# Substitutions in a nanobody directed at McjB

The starting design is a 118-residue nanobody (VHH) modeled against a protein from Kribbella sp. ALI-6-A that contains a microcin J25-processing McjB C-terminal domain. All structures and binding effects here come from computation, and none has been tested experimentally.

Target sequence: MIYRRRSIVRRQGAFLHGVQPETGLTTAVPRNDGFAELSKLGRQPVSLTEVAPHVPSHEIPRRPLPRWADELGNHRARLSGAWSDRTRYDGTPEPFVDQTSESRGQCGVSSAWLIKQLIEHVDEATLFYCYGHVYRAGTRSALLSAHCWVEVGLAAEPDRYVIDLTGDQIQPLRSHPVLCLPHDEVLEQLGVDYAADRARLAPRDVAQDLVQPRLLVLEANLARGI

Starting nanobody: EVQLVESGGGLVQAGGSLRLSCAASGSNLSLFSTRWYRQAPGKQRELVASITYDGRTDYVDSVKGRFTISRDNAENTLYLQMNSLKPEDTAVYYCWDNRPLGGGADYWGQGTQVTVSS

Predicted complex (target, then binder):
């Protein structure tokens, strides 16, 4: 048992009892909406451990599980082995993020890498790198204000797939280290709303060094088989 | 490699107009939501106007109806049309591009000075 630090209770990843985020929220200068409602009171503690590897929605008769989704668990496992402080974005802390989560700060590089894994297996015209907010459904309360993920499907389609291999850094998604569900099911079943309100990029546009040099480090780690 | 260059500032009398430009290179402004900020002496930088990648605009209350943000995708240039200028609009105006995410730094231009005399 490591006793020297208050965060020891949280670094085991099995369960986490968070300190309440401070309420002294200032509107961040680079916020898209410009007028934050974030002066509300203390946030819920970020809690606990990841549990389930993925949640395929095989029960939905309209849309069978896509074949490319079979590999998402393996992709997450490879990413977990390759993440490091050098692949991590170390920006302004978000109040609902578990600071001990291995996926913290990894959404940009992981989503860019995932685009490369999926591009030969989906219709490229339906594949997007998404950047924006993750809201608590039915509210304007942001659980993540600058998050990246991948979508397969057109923006207007409520059943477009949301694919997030780094969402488990927040409580509502803790048990989903591999998230792959239609957007309307993410809303209904998980109570979160993925809003690509900062950007929604075709794969061609992702190659413009959005996450370099951190992506080069990630790929080097993956090549070493760590 | 990303450069943002603001221009169009200057000295103008109250009630006058200016059009600010932000020319971008190394970044495609049409792909991301972008913004204008301003900073008056001794004050924090504040948001003035924003435009989303799909063209929706928003403004701080103090400039609504007087300022218009727009973007020319062919010229990769962000604009701020400022009408009915007031002395309290005196500030350095910056364009901003938060393109790199999950890992990027924000990009800021050098700024352009706007001075509104009474």
């Amino acid at each position: 048992m490591i006793y020297r630090r208050r965060s020891i209770v949280r670094r085991q990843g099995a369960f986490l009892h968070g300190v309440q985020p401070e309420t002294g929220l200032t509107t961040a200068v680079p916020r898209n909406d410009g007028f934050a409602e974030l002066s509300k009171l203390g946030r819920q503690p970020v809690s606990l451990t990841e549990v389930a590897p993925h949640v395929p929605s095989h029960e939905i008769p309209r849309r069978p599980l896509p074949r490319w989704a079979d590999e998402l668990g393996n992709h997450r496992a490879r990413l977990s082995g390759a993440w490091s402080d050098r692949t991590r974005y170390d920006g302004t802390p978000e109040p609902f993020v578990d600071q001990t989560s291995e996926s913290r700060g990894q959404c940009g590089v992981s989503s860019a890498w995932l685009i490369k894994q999926l591009i030969e297996h989906v219709d490229e015209a339906t594949l997007f790198y998404c950047y924006g907010h993750v809201y608590r459904a039915g509210t304007r309360s942001a659980l993540l204000s600058a998050h990246c993920w991948v979508e397969v499907g057109l923006a207007a389609e409520p059943d477009r797939y949301v694919i997030d291999l780094t969402g488990d850094q927040i409580q509502p998604l803790r048990s989903h280290p591999v998230l792959c569900l239609p957007h309307d099911e993410v809303l209904e079943q998980l109570g979160v709303d993925y809003a690509a309100d900062r950007a929604r990029l075709a794969p061609r546009d992702v190659a413009q060094d959005l996450v370099q040099p951190r992506l080069l480090v990630l790929e080097a780690n993956l090549a070493r088989g760590i | 490699e990303v450069q943002l260059v603001e221009s169009g500032g200057g000295l103008v009398q109250a009630g006058g107009s200016l059009r600010l430009s932000c020319a971008a290179s190394g970044s495609n402004l049409s792909l991301f939501s972008t913004r204008w900020y301003r900073q008056a002496p001794g004050k924090q930088r504040e948001l003035v106007a924003s435009i989303t990648y799909d063209g929706r605009t928003d403004y701080v209350d103090s400039v609504k109806g007087r300022f218009t943000i727009s973007r020319d995708n062919a010229e990769n240039t962000l604009y701020l049309q400022m009408n009915s200028l007031k002395p309290e609009d005196t500030a350095v105006y910056y364009c901003w591009d938060n393109r790199p995410l999950g890992g990027g730094a924000d990009y800021w231009g050098q700024g352009t000075q706007v001075t509104v005399s009474s």

Numbering is sequential along each chain. The nanobody's CDR1 and CDR2 loops lie against a target strand spanning R198 to L201. In CDR1, L31 packs against target L201 and D205, and F32 against A199 and L201, while S33 hydrogen-bonds to the backbone of D197 and R198. Y53 in CDR2 lies along the same strand. Nanobody R35 sits near the like charge of target R198, and the backbone of G104 in CDR3 hydrogen-bonds to target Y89.

Each variant is compared with the baseline, the best design so far.

## Variant 1: D106L

D106L, in CDR3, leaves predicted binding essentially unchanged. The pose shifts, but neither aspartate nor leucine makes steady contact with the target, so the added hydrophobic surface apparently finds no partner. The starting design remains the baseline.

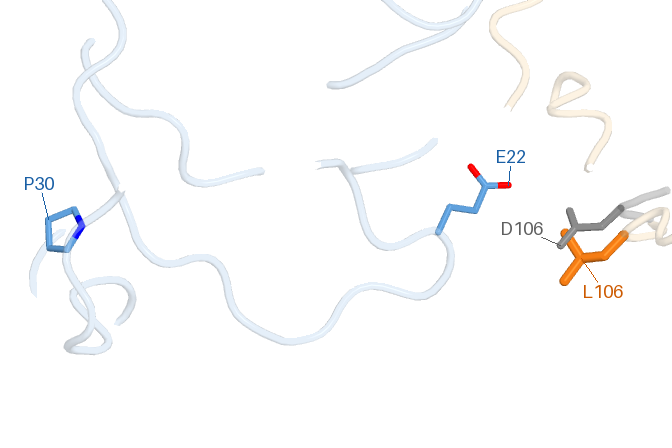
D106L near target E22 and P30, with the old side chain gray, the new one orange and target residues blue. These views use one predicted model apiece and draw its polar contacts as dashes; the description keeps to bonds found in a majority of the models.

## Variant 2: Y53L

With Y53L in CDR2, the nanobody is predicted to bind more weakly. Tyrosine hydrogen-bonds to the backbone of target A196 and packs along R198, A199 and R200, whereas the leucine variant has no reliable pose. Leucine lacks both the broad ring and the hydroxyl, and either may matter on this strand. Y53 stays.

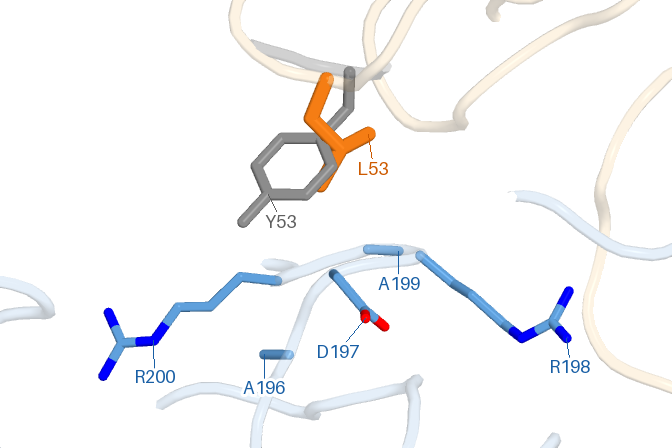
Y53L laid onto the baseline pose, with target residues A196 to R200.

## Variant 3: F32V, R35G, L101I

Combining F32V and R35G in CDR1 with L101I in CDR3 weakens predicted binding. In the baseline, F32 covers target A199 and L201, R35 lies near R198, and L101 only grazes Y131, L210, V211 and R214. The variant cannot be placed with confidence. Losing the phenyl ring may outweigh any relief of charge repulsion, but the effects are inseparable. All three are discarded.

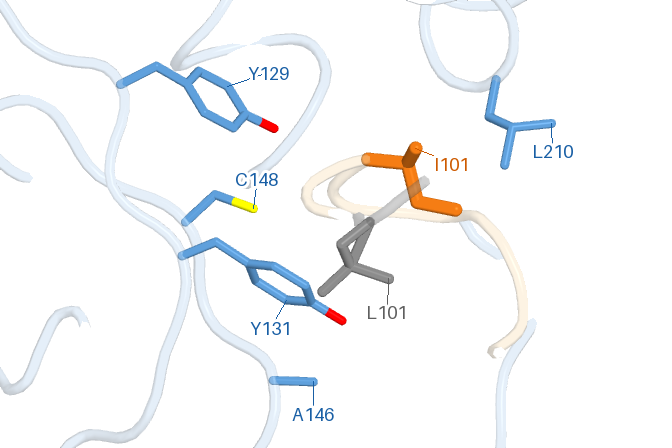
L101I with target Y129, Y131, A146, C148 and L210.

## Variant 4: L31R, R35S, N98K

The variant carrying L31R and R35S in CDR1 and N98K in CDR3 is predicted to bind more weakly. L31 originally packs against target L201 and D205, while N98 brushes Y131 and R198. No dependable pose emerges, so the cause is uncertain. Arginine may suit the nonpolar L201 poorly, and lysine could bring positive charge back toward R198 just as R35S removes it. The baseline stands.

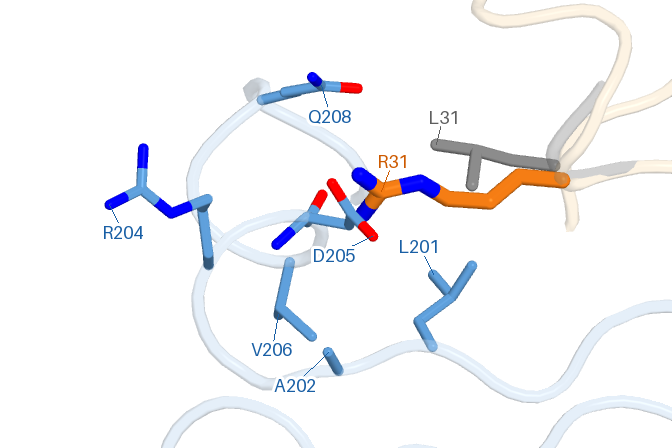
L31R laid onto the baseline pose, with target L201, D205, Q208 and their neighbors.

## Variant 5: N28I

N28I, in CDR1, is predicted to bind more tightly. Asparagine has no steady partner, and isoleucine only lightly touches target Q208, which explains little by itself. The pose also shifts, bringing nanobody L101 against target Y129, so the benefit may be indirect. This variant becomes the baseline.

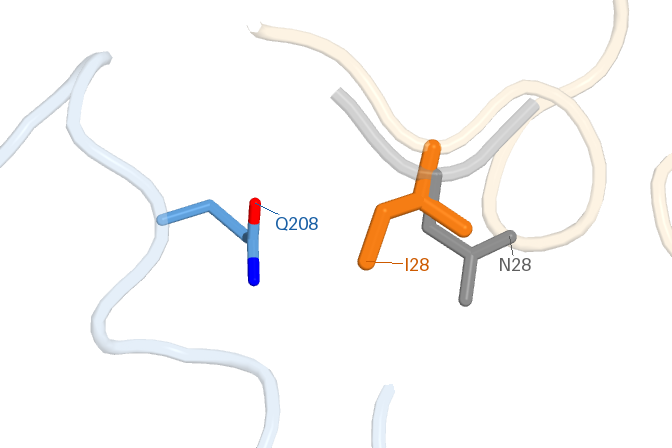
N28I beside target Q208.

## Variant 6: N98D, P100Y, G102R

Together, the CDR3 substitutions N98D, P100Y and G102R give much tighter predicted binding. N98 hydrogen-bonds to target Y131 in the baseline; D98 does so through its backbone, and also packs against R198 and forms a salt bridge with it. At position 100, proline's contact with Y131 gives way to tyrosine packing against L210. G102's backbone hydrogen bond to R214 is replaced by one from R102 to Y89. The arginine also lies against Y89 and Y131 and pairs with D209, although it approaches the like charge of R214.

In the shifted pose, nanobody F32 gains contact with Y131 and Q208, and the I28 backbone hydrogen-bonds to Q208, while L101 leaves Y129. Complementary charges and broader packing plausibly both contribute, though this comparison cannot divide the credit. All three substitutions enter the baseline.

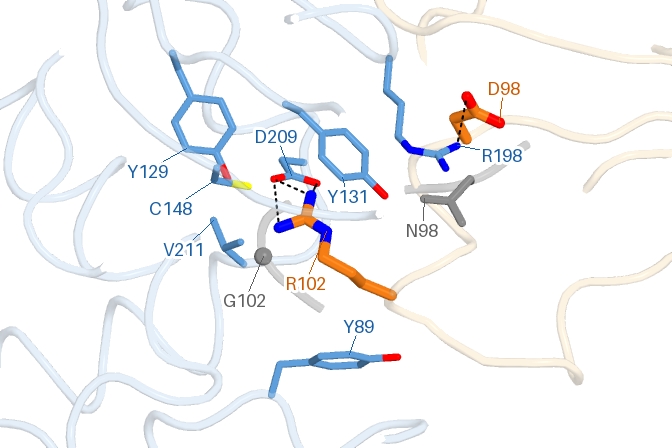
G102R and N98D, with the old nanobody laid onto the new pose, among target residues including Y89, Y131, R198 and D209.

## Variant 7: S27D, I28V, R99Y

With S27D and I28V in CDR1 and R99Y in CDR3, the nanobody is predicted to bind far more weakly. All three original residues meet target Q208: S27 lightly, I28 through packing and a backbone hydrogen bond, and R99 through hydrogen bonds to its backbone and side chain. D27 and V28 make no steady contact, and Y99 rests against L210 instead. Nanobody F32 also loses Q208 and D209, and Y100 loses L210. The contacts around Q208 appear to unravel together, and the substitutions are dropped.

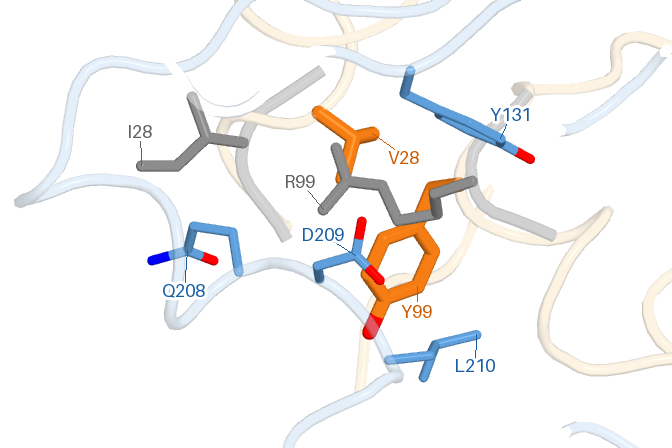
R99Y and I28V with target Y131, Q208, D209 and L210.

## Variant 8: D58E

Predicted binding is about the same after D58E in CDR2. Despite a shift in pose, neither acid engages the target steadily, so the longer side chain seems to offer nothing. D58 is retained.

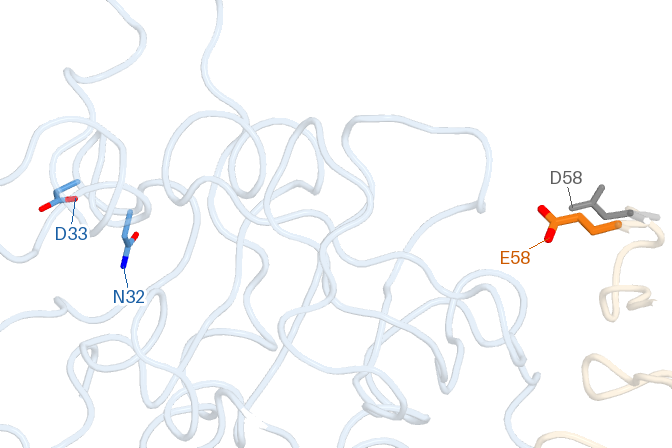
D58E near target N32 and D33.

## Variant 9: S33I, T57F, R99N

Much weaker binding is predicted for S33I in CDR1, T57F in CDR2 and R99N in CDR3 combined. Baseline S33 fits against target R198 and hydrogen-bonds to the backbone there and at D197. R99 holds Q208, and T57 has no steady partner. The variant's placement is unresolved. Isoleucine lacks serine's hydroxyl and may crowd the strand, while asparagine may be too short to reach Q208, but neither effect is isolated. The baseline is unchanged.

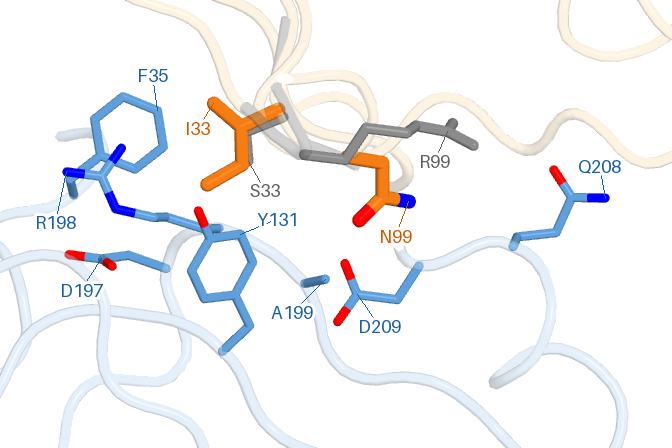
R99N and S33I laid onto the baseline pose, with target residues including D197, R198 and Q208.

## Variant 10: R99Y

On its own, R99Y in CDR3 is predicted to bind far more weakly. Tyrosine keeps a hydrogen bond to the backbone of target Q208 and packs against Q208, D209 and L210, but loses arginine's bond to the Q208 side chain. As the pose shifts, nanobody R102 gains packing against D209, yet I28 loses its hydrogen bond to Q208 and F32 leaves Q208 and D209.

Arginine's long, flexible hydrogen-bond donor seems to support an arrangement that a rigid ring disturbs. This substitution could also account for variant 7, leaving the effects of S27D and I28V unknown. R99 stays.

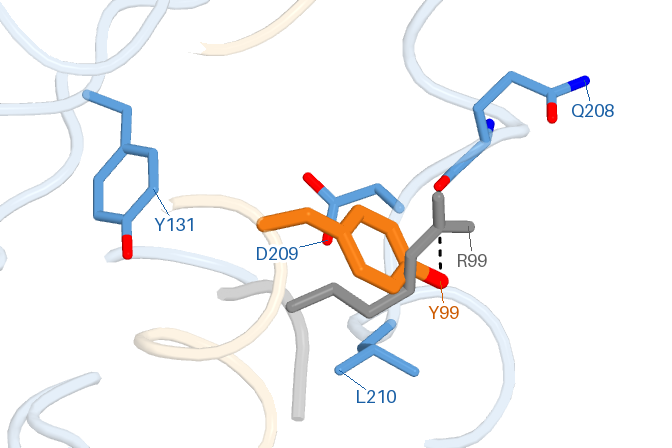
R99Y with target Y131, Q208, D209 and L210.

## Variant 11: F32R, R56D, L101Y

Introducing F32R in CDR1, R56D in CDR2 and L101Y in CDR3 sharply weakens predicted binding. Baseline F32 spans target Y131, A199, L201, Q208 and D209. R56 has no steady contact, and the L101 backbone hydrogen-bonds to Y89. Modeling yields no trustworthy pose for the variant. Placing a charge in the phenyl ring's partly nonpolar site is a plausible cause, although the other changes may contribute. None is kept.

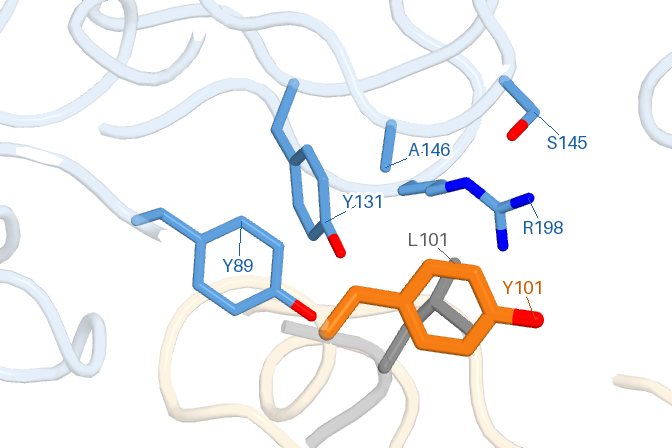
L101Y laid onto the baseline pose, with target Y89, Y131, S145, A146 and R198.

## Variant 12: Y100P

Y100P restores the original CDR3 proline and is predicted to bind much more weakly. The residue trades packing against target L210 for Y131, and the pose shifts. Nanobody L101 gains a backbone hydrogen bond to R214, but F32 loses Y131 and D209, and I28 loses its hydrogen bond to Q208. Tyrosine therefore matters even with D98 and R102 present, perhaps because proline constrains the loop and competes with F32 for Y131. Y100 remains.

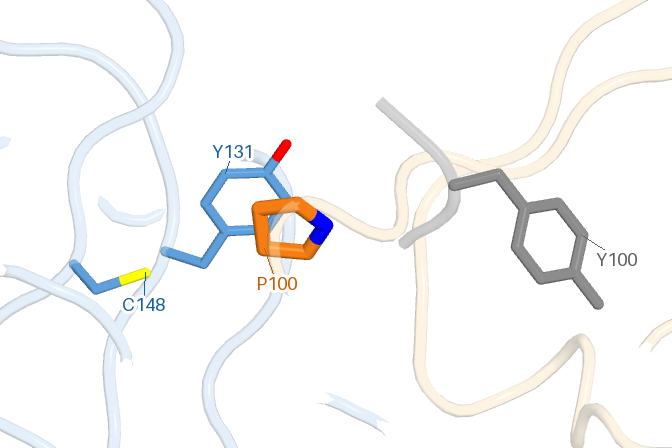
Y100P, with the old nanobody laid onto the new pose, beside target Y131 and C148.

## Variant 13: T57N

T57N, in CDR2, makes little difference to predicted binding. The pose moves, but neither small polar residue has a steady target contact, consistent with a position outside the interface. The baseline keeps T57.

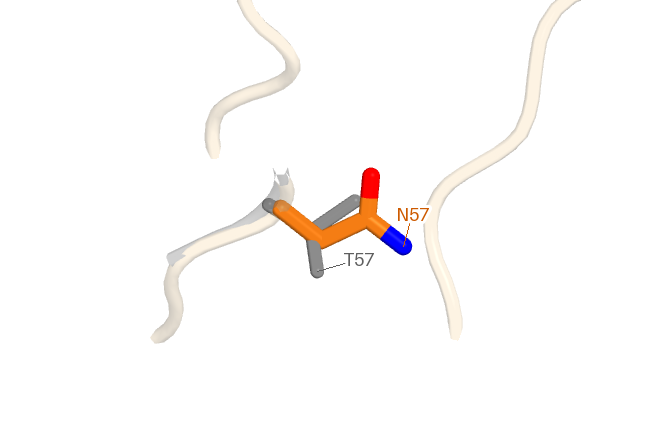
T57N, with the old nanobody laid onto the new pose and no target residue close enough to draw.

## Variant 14: Y107L

With Y107L in CDR3, the nanobody is predicted to bind about as tightly as the baseline. Tyrosine packs against target L210, whereas leucine has no steady contact in the shifted pose. That packing therefore appears dispensable. The substitution is not adopted.

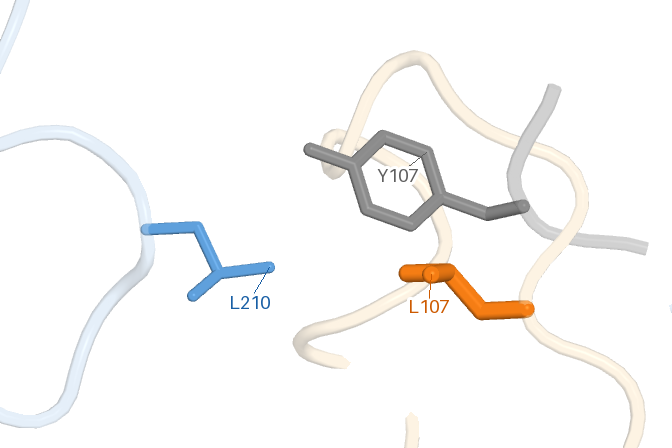
Y107L beside target L210.

## The final design and the target's preferences

The best design is variant 6, carrying N28I, N98D, P100Y and G102R. It has a confidently modeled interface and is predicted to bind far more tightly than the starting nanobody.

Final nanobody: EVQLVESGGGLVQAGGSLRLSCAASGSILSLFSTRWYRQAPGKQRELVASITYDGRTDYVDSVKGRFTISRDNAENTLYLQMNSLKPEDTAVYYCWDDRYLRGGADYWGQGTQVTVSS

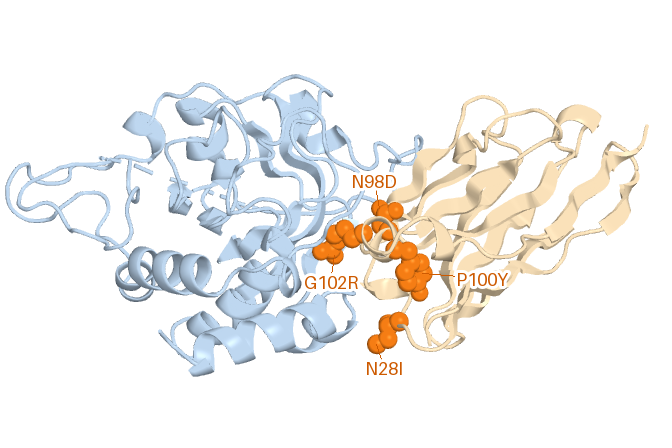
The final complex, with the target pale blue, the nanobody pale orange and side chains that differ from the start as orange spheres.

The predictions favor a binder that grips both the target's R198 to L201 strand and the region from Q208 to L210. Single substitutions give the clearest support, favoring nanobody Y53 along the strand, isoleucine at 28 and arginine at 99 beside Q208, and tyrosine at 100 against L210.

Combined substitutions and modeled contacts suggest hydrophobic side chains at nanobody 31 and 32, a small polar one at 33, an acid at 98 facing target R198, and arginine at 102 facing D209. The modest changes tried at 57, 58, 106 and 107 barely alter predicted binding.

The predictions argue against leucine at nanobody 53, tyrosine at 99 and proline at 100, and more tentatively against shrinking or charging F32. New local contacts are unlikely to help if they pull CDR1 away from target Q208 and D209.